Antibody variants against a haloacid dehalogenase-like hydrolase

The target was a haloacid dehalogenase-like hydrolase from Actinomycetota: MRVVVDWDGTVTETDGLHLVLLEFGDERMYDAAENRLGKDLTLHEVIALEFESVRAPLDEVIEWVRENVRVRAGFDEFASTHRPRIVSSGFHELIEPVLEREGIELDVVANRVDARPEGWHARFRSTEPCSVCGQQCKRSDVRGLDGFVYVGDGFSDRCVALAATRVFARDGLADYLESRDVPFERFNDFHELGRAL

The starting antibody Fv, with each chain numbered sequentially, was: VH: EVQLVQSGAEVKKPGESLKISCKGSGYNILYSYIGWVRQMPGKGLEWMGMILPRNSKTYYSEKFKVQVTISADKSISTAYLQWSSLKASDTAMYYCARKSKDGFLSFDYWGQGTLVTVSS VL: DIVMTQTPLSLSVTPGQPASISCRSSQSVLVDGIINLLHWYLQKPGQSPQLLIYEASNRASGVPDRFSGSGSGTDFTLKISRVEAEDVGVYYCMQLSERPYTFGQGTKVEIK

The two are predicted to dock like this:
Amino acid sequence: MRVVVDWDGTVTETDGLHLVLLEFGDERMYDAAENRLGKDLTLHEVIALEFESVRAPLDEVIEWVRENVRVRAGFDEFASTHRPRIVSSGFHELIEPVLEREGIELDVVANRVDARPEGWHARFRSTEPCSVCGQQCKRSDVRGLDGFVYVGDGFSDRCVALAATRVFARDGLADYLESRDVPFERFNDFHELGRAL
Amino acid sequence: EVQLVQSGAEVKKPGESLKISCKGSGYNILYSYIGWVRQMPGKGLEWMGMILPRNSKTYYSEKFKVQVTISADKSISTAYLQWSSLKASDTAMYYCARKSKDGFLSFDYWGQGTLVTVSS
Amino acid sequence: DIVMTQTPLSLSVTPGQPASISCRSSQSVLVDGIINLLHWYLQKPGQSPQLLIYEASNRASGVPDRFSGSGSGTDFTLKISRVEAEDVGVYYCMQLSERPYTFGQGTKVEIK
């Protein structure tokens, strides 16, 4: 059965987009945008607003990410054994350097970013709203899979998790699934997760 | 095709025990809740509780919590509703239904119902 | 517990005429600010309930477009634009926003 994993906060110990925004972004812009998520702003609108406050060159941010983003224990062995597809609301430009650092090669489906001096501009892979949830979500990235395992932690994982055969969840995703009486399994690291498969 | 097939009608006396079944097919039963719904003669629908067959996690409506036991045998894709001592007031139609996890979080497929009649 | 109140409890309709059923909840069934976990079921005579409308306004597979649902929060409506003989039965609203899950009392629809 195909395994699909979220990146930020799932494979990485801490949400890497959040870490970048704390280091290079405007804290007040971040707080204002996050408070509007799921109210009057979509996930894409929130990400776009947040990253407009980032003005550092891409190379500087990539170097910082290489030094500061930690991969959750057991992922190297898990990636080798299960060959998961990474599906992320983040950016290829921030994900791929971490995979290179770890010596891991996997299929990545993510957004891209145009790192302009006046503010970063997100380039989303799709703008079409989901026919199930009405949001720009990850469900289209699993189209054609006939049963799959989903591993996630957050808001962007909610819709695709409902489509999965089996769900491993932590943090906000786990709280969401619990509140909706949707079955899932908790995990602490990829050693534990690999043993459960 | 998703199907829920329930055990046949039962005629019982007060004080007797009873266990009725709901067998699922056409989907992976382990990862979806199976709910039980009561319909008393001429009355509406009442949610009694539900179970996840994978780990037997069970929720009860408080009204039914001490009156019935909900269980499952995942090896045969079957959920159960059980009384240790039936009462005449347990006379009703009992339905099982699958809670969808895909997209709309509703009870999307229903069994055919099991009529339980309890009379002296 | 969330109380679901349907009106009317009984409805007699001339074939080809519209019908409207109201469902009100004692507290909001809107979750995540965008999803109404309110569903409509039809129980035809001698049959199991069948899903008709999910999440307030979406028709289940195979449901004719003469059925429509609307509303949000606490007030919901099911409409049948032109009632047909096969629409006879009892209509229930149901909320899944919090346990225990609860149904309305039912609305019996009959043909005059």
């Amino acid at each position: 059965m195909r395994v699909v994993v979220d990146w930020d906060g799932t494979v990485t110990e801490t949400d890497g987009l959040h870490l970048v925004l704390l280091e290079f972004g405007d804290e007040r812009m971040y707080d204002a945008a996050e408070n509007r998520l799921g109210k009057d702003l979509t996930l894409h609108e929130v990400i776009a607003l947040e990253f407009e406050s980032v003005r550092a060159p891409l190379d500087e941010v990539i170097e910082w990410v290489r030094e500061n983003v930690r991969v959750r224990a057991g992922f190297d062995e898990f990636a080798s054994t299960h060959r998961p597809r990474i599906v992320s609301s983040g950016f290829h430009e921030l994900i791929e350097p971490v995979l290179e650092r770890e010596g891991i090669e996997l299929d990545v489906v993510a957004n891209r970013v145009d790192a302009r001096p006046e503010g970063w501009h997100a380039r989303f892979r799709s703008t079409e709203p989901c026919s199930v949830c009405g949001q720009q979500c990850k469900r289209s990235d699993v189209r054609g899979l006939d049963g799959f395992v989903y591993v996630g932690d957050g808001f962007s994982d909610r819709c695709v998790a409902l489509a999965a055969t089996r769900v491993f969840a932590r943090d906000g995703l786990a709280d969401y699934l619990e509140s909706r009486d949707v079955p899932f399994e908790r995990f602490n690291d990829f050693h534990e997760l690999g043993r459960a498969l | 095709e998703v199907q829920l097939v329930q055990s046949g009608a039962e005629v019982k006396k007060p004080g007797e025990s009873l266990k009725i079944s709901c067998k699922g097919s056409g989907y992976n039963i382990l990862y979806s809740y199976i709910g039980w719904v009561r319909q008393m003669p001429g009355k509406g629908l009442e949610w009694m509780g539900m179970i996840l067959p994978r780990n037997s996690k069970t929720y009860y409506s408080e009204k039914f919590k001490v009156q019935v036991t909900i269980s499952a045998d995942k090896s045969i894709s079957t959920a159960y509703l059980q009384w240790s001592s039936l009462k005449a007031s347990d006379t009703a139609m009992y339905y099982c239904a699958r809670k969808s996890k895909d997209g709309f979080l509703s009870f999307d497929y229903w069994g055919q119902g099991t009529l339980v009649t309890v009379s002296s | 517990d969330i109380v679901m109140t349907q009106t009317p409890l009984s409805l007699s309709v001339t074939p080809g005429q519209p019908a409207s059923i109201s469902c009100r909840s004692s507290q909001s069934v809107l979750v995540d600010g965008i999803i109404n976990l309110l569903h409509w079921y039809l129980q035809k005579p001698g049959q199991s309930p069948q899903l008709l409308i999910y999440e307030a306004s979406n028709r289940a597979s195979g449901v004719p477009d003469r059925f429509s649902g609307s509303g949000s929060g606490t007030d919901f409506t099911l409409k049948i634009s032109r009632v047909e003989a096969e629409d006879v039965g009892v209509y229930y609203c149901m909320q899944l926003s919090e346990r225990p899950y609860t149904f309305g009392q039912g609305t019996k629809v009959e043909i005059k």

All structures and outcomes here were predicted by a model, and none was checked by experiment.

The first variant, heavy K99->N + heavy L105->F, was a poorer predicted binder than the starting design. It removed a positive charge from CDR-H3 and enlarged a hydrophobic side chain there. Neither antibody could be placed reliably on the target, so no contact explained the loss.

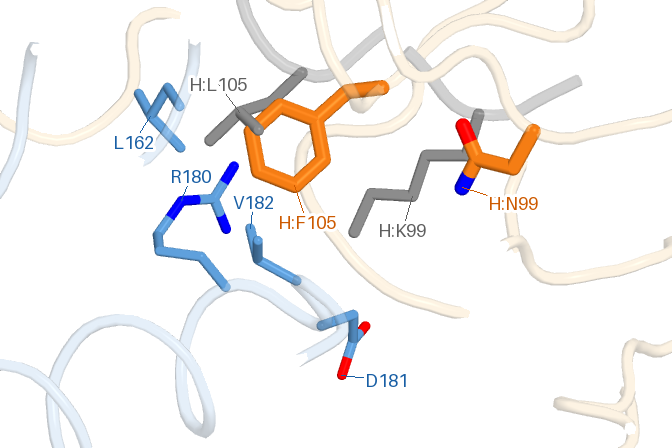
Heavy K99->N + heavy L105->F near target L162, R180, D181 and V182, with old side chains in gray, new ones in orange and target residues in blue. Here and below, any dashes link polar atoms that lie close in one sampled model; a bond that most other predictions lack is treated as absent in the text.

Heavy Y31->R, again made in the starting design, weakened predicted binding. An aromatic ring in CDR-H1 gave way to a flexible cation, and the binding mode stayed uncertain.

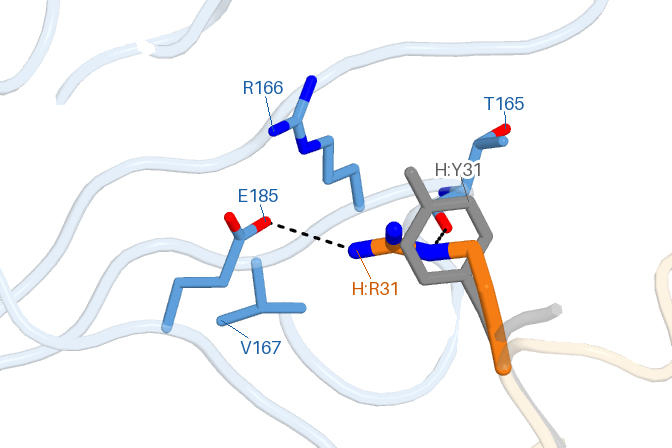
Heavy Y31->R beside target T165, R166, V167 and E185.

The predicted effect of heavy Y31->T + heavy R54->K was negative. Threonine shortened the CDR-H1 side chain, while lysine kept the CDR-H2 charge without arginine's broad hydrogen-bonding group. Their contributions could not be separated.

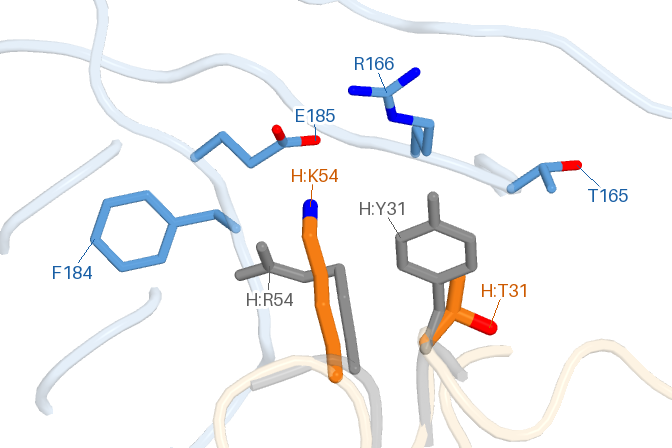
Heavy Y31->T + heavy R54->K with target T165, R166, F184 and E185.

Heavy D102->H + light D32->I gave a poorer predicted binder. CDR-H3 and CDR-L1 each lost a carboxylate, but without a dependable complex neither could be assigned a partner.

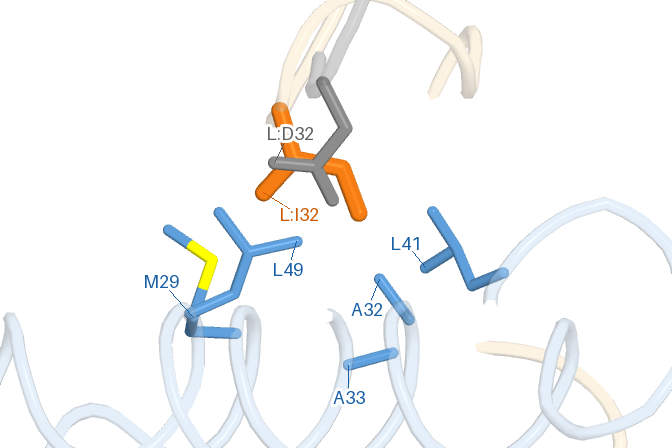
Light D32->I near target M29, A32, A33, L41 and L49, with the old binder superposed on the new pose.

With heavy Y31->I, predicted binding was weaker. Arginine and isoleucine had now each fallen short on their own, suggesting that neither a long polar side chain nor simple hydrophobicity could stand in for this tyrosine.

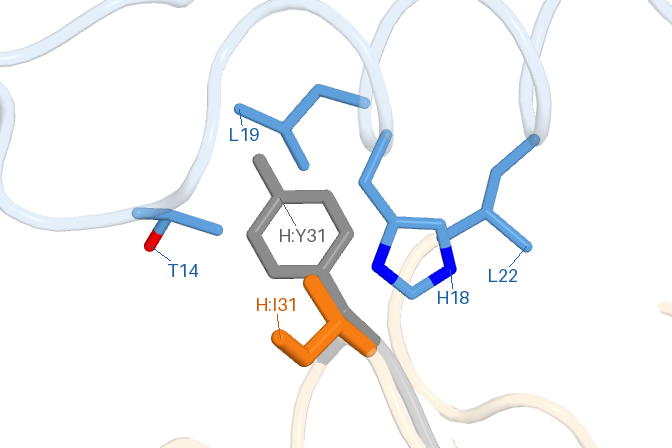
Heavy Y31->I near target T14, H18, L19 and L22, with the old binder superposed on the new pose.

Heavy K101->M had a negative predicted effect. Methionine removed a CDR-H3 charge while keeping a long side chain, and the antibody's placement remained too doubtful to supply a reason.

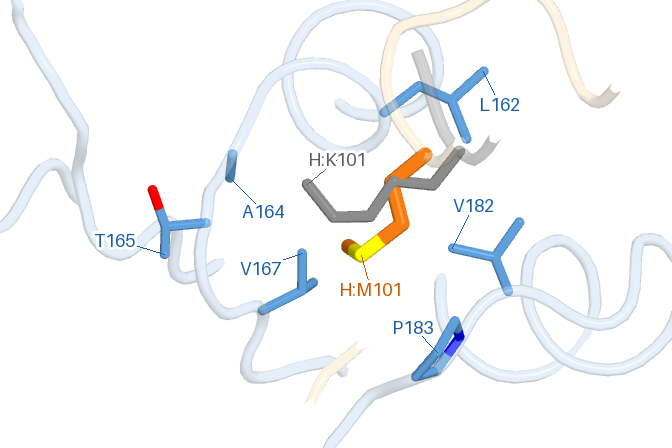
Heavy K101->M among target L162, A164, T165, V167, V182 and P183.

Heavy K99->E + heavy G103->K weakened predicted binding. The pair reversed one CDR-H3 charge and added another in place of a flexible glycine. Electrostatics or loop shape could have mattered, but there were no trustworthy contacts to tell.

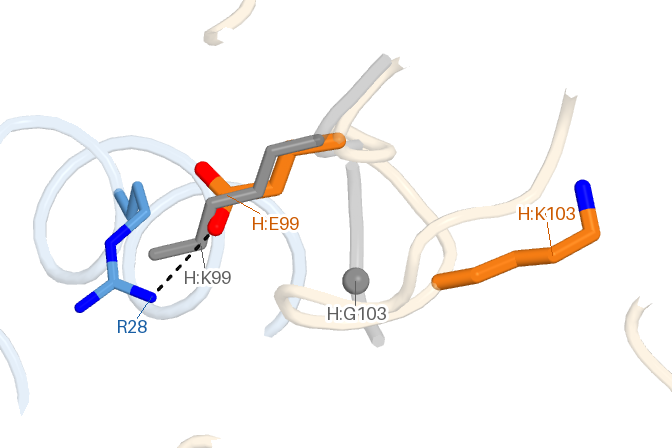
Heavy K99->E + heavy G103->K with target R28, the old binder overlaid on the new pose.

The variant heavy R54->K + heavy L105->P was a poorer predicted binder. This time the CDR-H2 lysine came with a proline that removed leucine's reach and constrained the CDR-H3 backbone. No clear binding mode emerged.

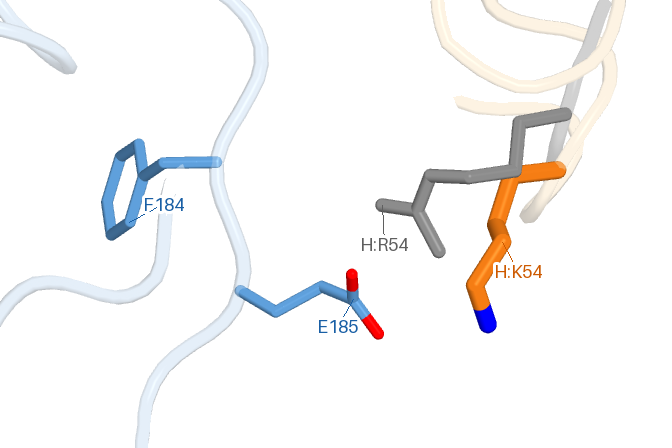
Heavy R54->K beside target F184 and E185.

For heavy D102->K, the predicted effect was negative. Like the earlier histidine, lysine took away an acid, hinting that negative charge suited this CDR-H3 position, although no contact supported the idea. The starting design remained the incumbent.

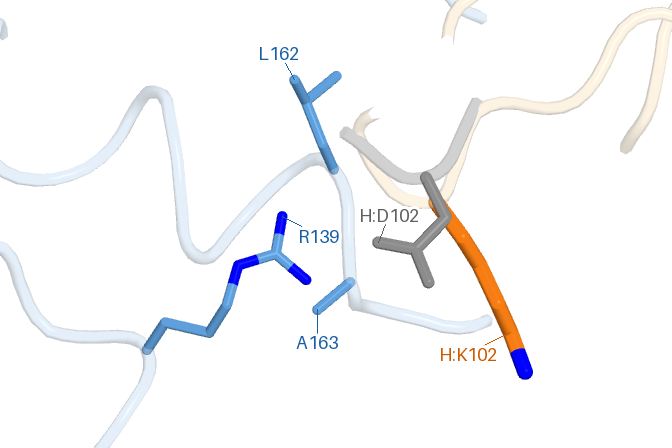
Heavy D102->K with target R139, L162 and A163.

Heavy S106->P + light I34->V strengthened predicted binding, and this variant became the incumbent. The antibody now had a well-defined place on the target. Heavy P106 in CDR-H3 made no persistent target contact, and light V34 in CDR-L1 only grazed target C133 and Q135. Proline may have steadied a useful loop conformation, but neither replacement was tried alone.

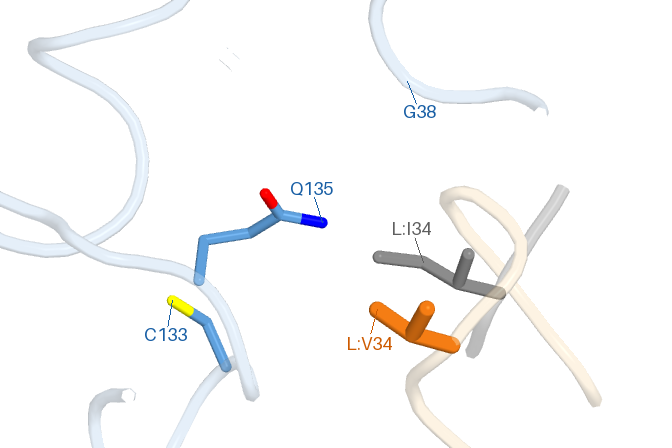
Light I34->V near target G38, C133 and Q135.

Light L96->W made predicted binding much weaker than that of the new incumbent. The CDR-L3 leucine had lightly contacted target R180, on a helix, and with tryptophan the complex was no longer reliably defined. The indole was plausibly too large for the space.

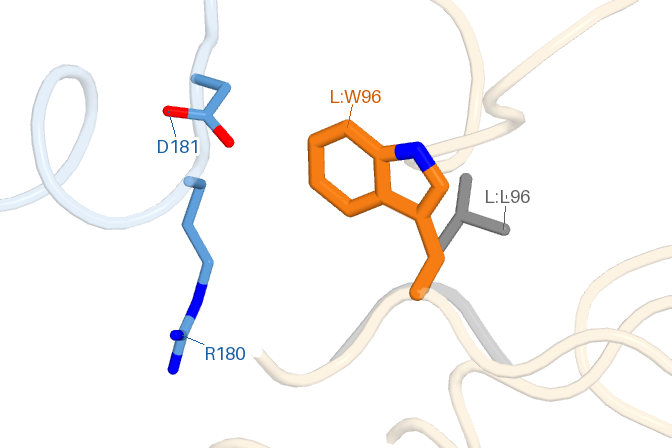
Light L96->W beside target R180 and D181.

Heavy L52->N + light L37->W had a large negative predicted effect. Heavy L52 in CDR-H2 had rested against target P183, while light L37 in CDR-L1 had brushed target R180. A polar amide would suit the proline ring less well, and tryptophan could crowd the arginine. Either might explain why the pose became uncertain.

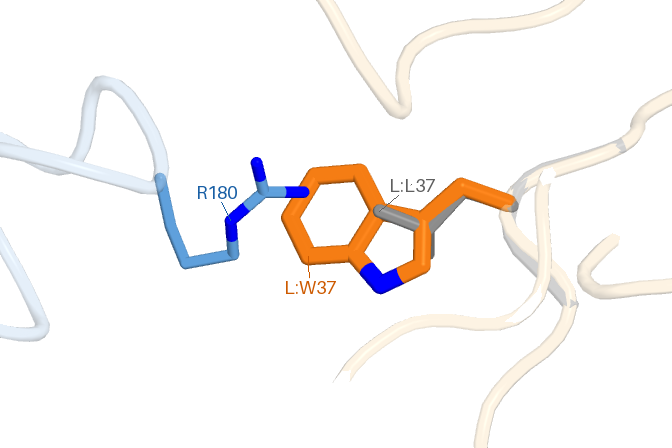
Light L37->W near target R180, with the variant overlaid on the earlier design's pose.

Heavy K101->Y produced a far poorer predicted binder. Lysine had made glancing contacts with target L162, A163, A164 and T165, whereas the tyrosine variant could not be placed with confidence. Given the earlier methionine result, a large uncharged side chain seemed unsuitable here.

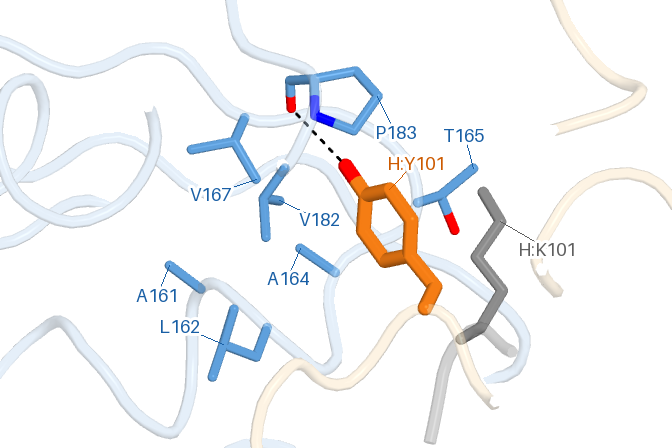
Heavy K101->Y among target residues including L162, A164, T165, V182 and P183.

With heavy Y31->F + light R99->L, predicted binding was much weaker. Heavy Y31 had lain against target R166, on a strand, and hydrogen-bonded to it. Light R99 in CDR-L3 had packed against target D181 and formed a salt bridge with it. The replacements removed the hydroxyl and the charge, and the defined pose was lost. Both polar interactions may have mattered, though their shares were unknown.

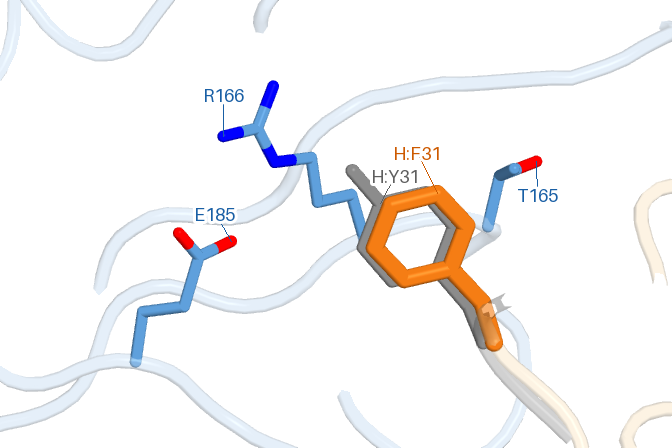
Heavy Y31->F near target T165, R166 and E185, with the variant overlaid on the earlier design's pose.

The predicted effect of heavy Y59->R + light D32->R was strongly negative. Heavy Y59 in CDR-H2 had only skimmed target D181. Light D32 had formed a salt bridge with target R158, and had both hydrogen-bonded to and packed against target Y176. Arginine at light 32 could have repelled target R158 or disturbed the tyrosine contact, but the variant gave no reliable structure, and the heavy replacement may also have contributed.

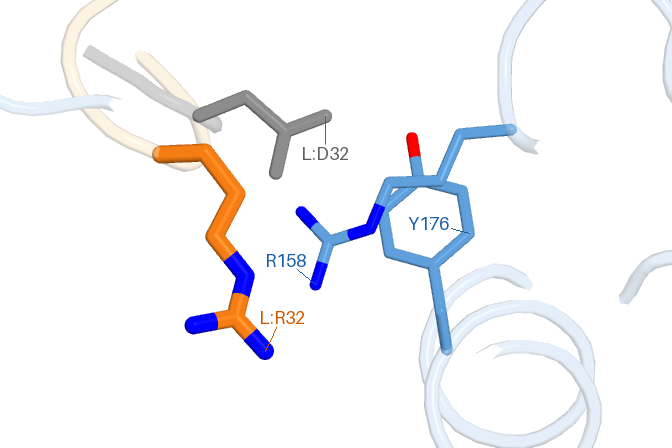
Light D32->R near target R158 and Y176, with the variant overlaid on the earlier design's pose.

Heavy D102->E gave a better predicted binder and was carried forward. Neither acid contacted the target consistently, and the salt bridge between light D32 and target R158 disappeared, so the contacts did not explain the gain. Unlike histidine and lysine, glutamate kept the negative charge, and its extra length may have suited the loop itself.

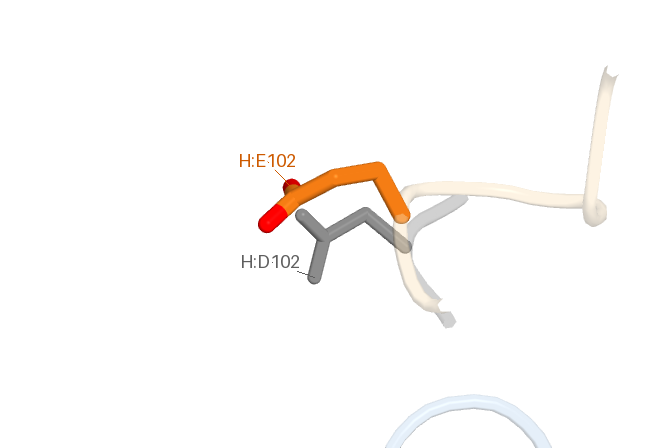
Heavy D102->E, with no target residue close enough to be drawn.

Heavy K101->G + light V34->Q had a positive predicted effect, and both replacements were kept. Glycine gave up lysine's marginal contacts with target L162, A164 and T165. Glutamine lightly touched target C133, G134 and Q135, where valine had by then reached only C133. Elsewhere, heavy K99 gained a hydrogen bond to the backbone of target D181, and heavy L105 settled against target L162. Removing bulk at heavy 101, which methionine and tyrosine had not done, may have let CDR-H3 fit more closely, although glutamine could also have been responsible.

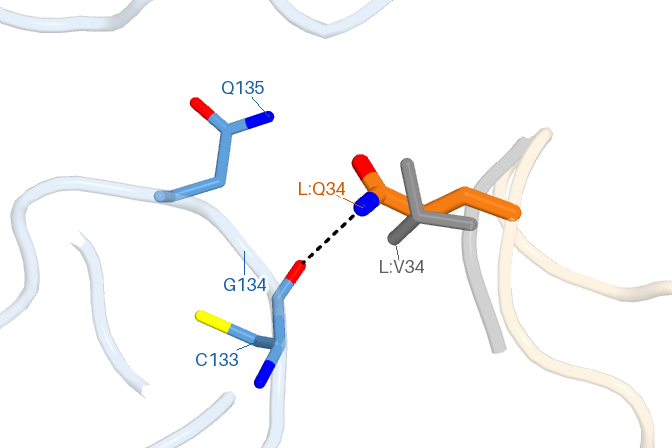
Light V34->Q beside target C133, G134 and Q135.

This last incumbent was the best design overall and a far better predicted binder than the start. It carried heavy K101->G + heavy D102->E + heavy S106->P + light I34->Q, giving the sequence: VH: EVQLVQSGAEVKKPGESLKISCKGSGYNILYSYIGWVRQMPGKGLEWMGMILPRNSKTYYSEKFKVQVTISADKSISTAYLQWSSLKASDTAMYYCARKSGEGFLPFDYWGQGTLVTVSS VL: DIVMTQTPLSLSVTPGQPASISCRSSQSVLVDGQINLLHWYLQKPGQSPQLLIYEASNRASGVPDRFSGSGSGTDFTLKISRVEAEDVGVYYCMQLSERPYTFGQGTKVEIK

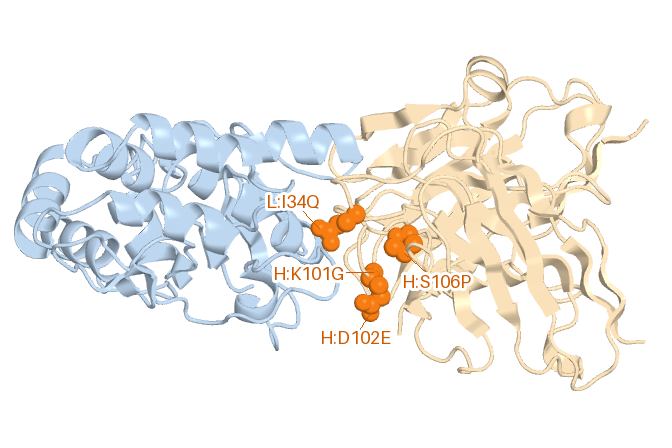
The whole final complex, with the target in pale blue, the binder in pale orange and side chains that differ from the start as orange spheres.

On this target, the predictions favored a binder that gripped the stretch from R180 to E185. Target D181 drew a cation at light R99, hydrogen-bond donors at light Y101 and heavy K99, and packing from heavy M50. Target R180 met light V31 and the backbone of light S97, while heavy R54 hydrogen-bonded to the backbone of target F184 and lay against E185. Nonpolar surfaces took aromatic or aliphatic partners: heavy Y33 and L52 on target P183, heavy F104 on target V132 and L162, and heavy L105 on target L162 and V182. Tyrosine at heavy 31 suited target R166, and aspartate at light 32 suited target Y176. Several of these positions were never varied, or varied only in pairs, so their roles rested largely on the modelled contacts.

The favored replacements all lay at positions with little or no direct contact: glycine at heavy 101, glutamate at heavy 102, proline at heavy 106 and glutamine at light 34, of which only the glutamate was assessed alone. The predictions argued against bulky aromatics at light 96 and heavy 101, against replacing heavy Y31, and against losing the acid at heavy 102. Less directly, they favored keeping heavy L52 hydrophobic and preserving the charges at light D32 and light R99.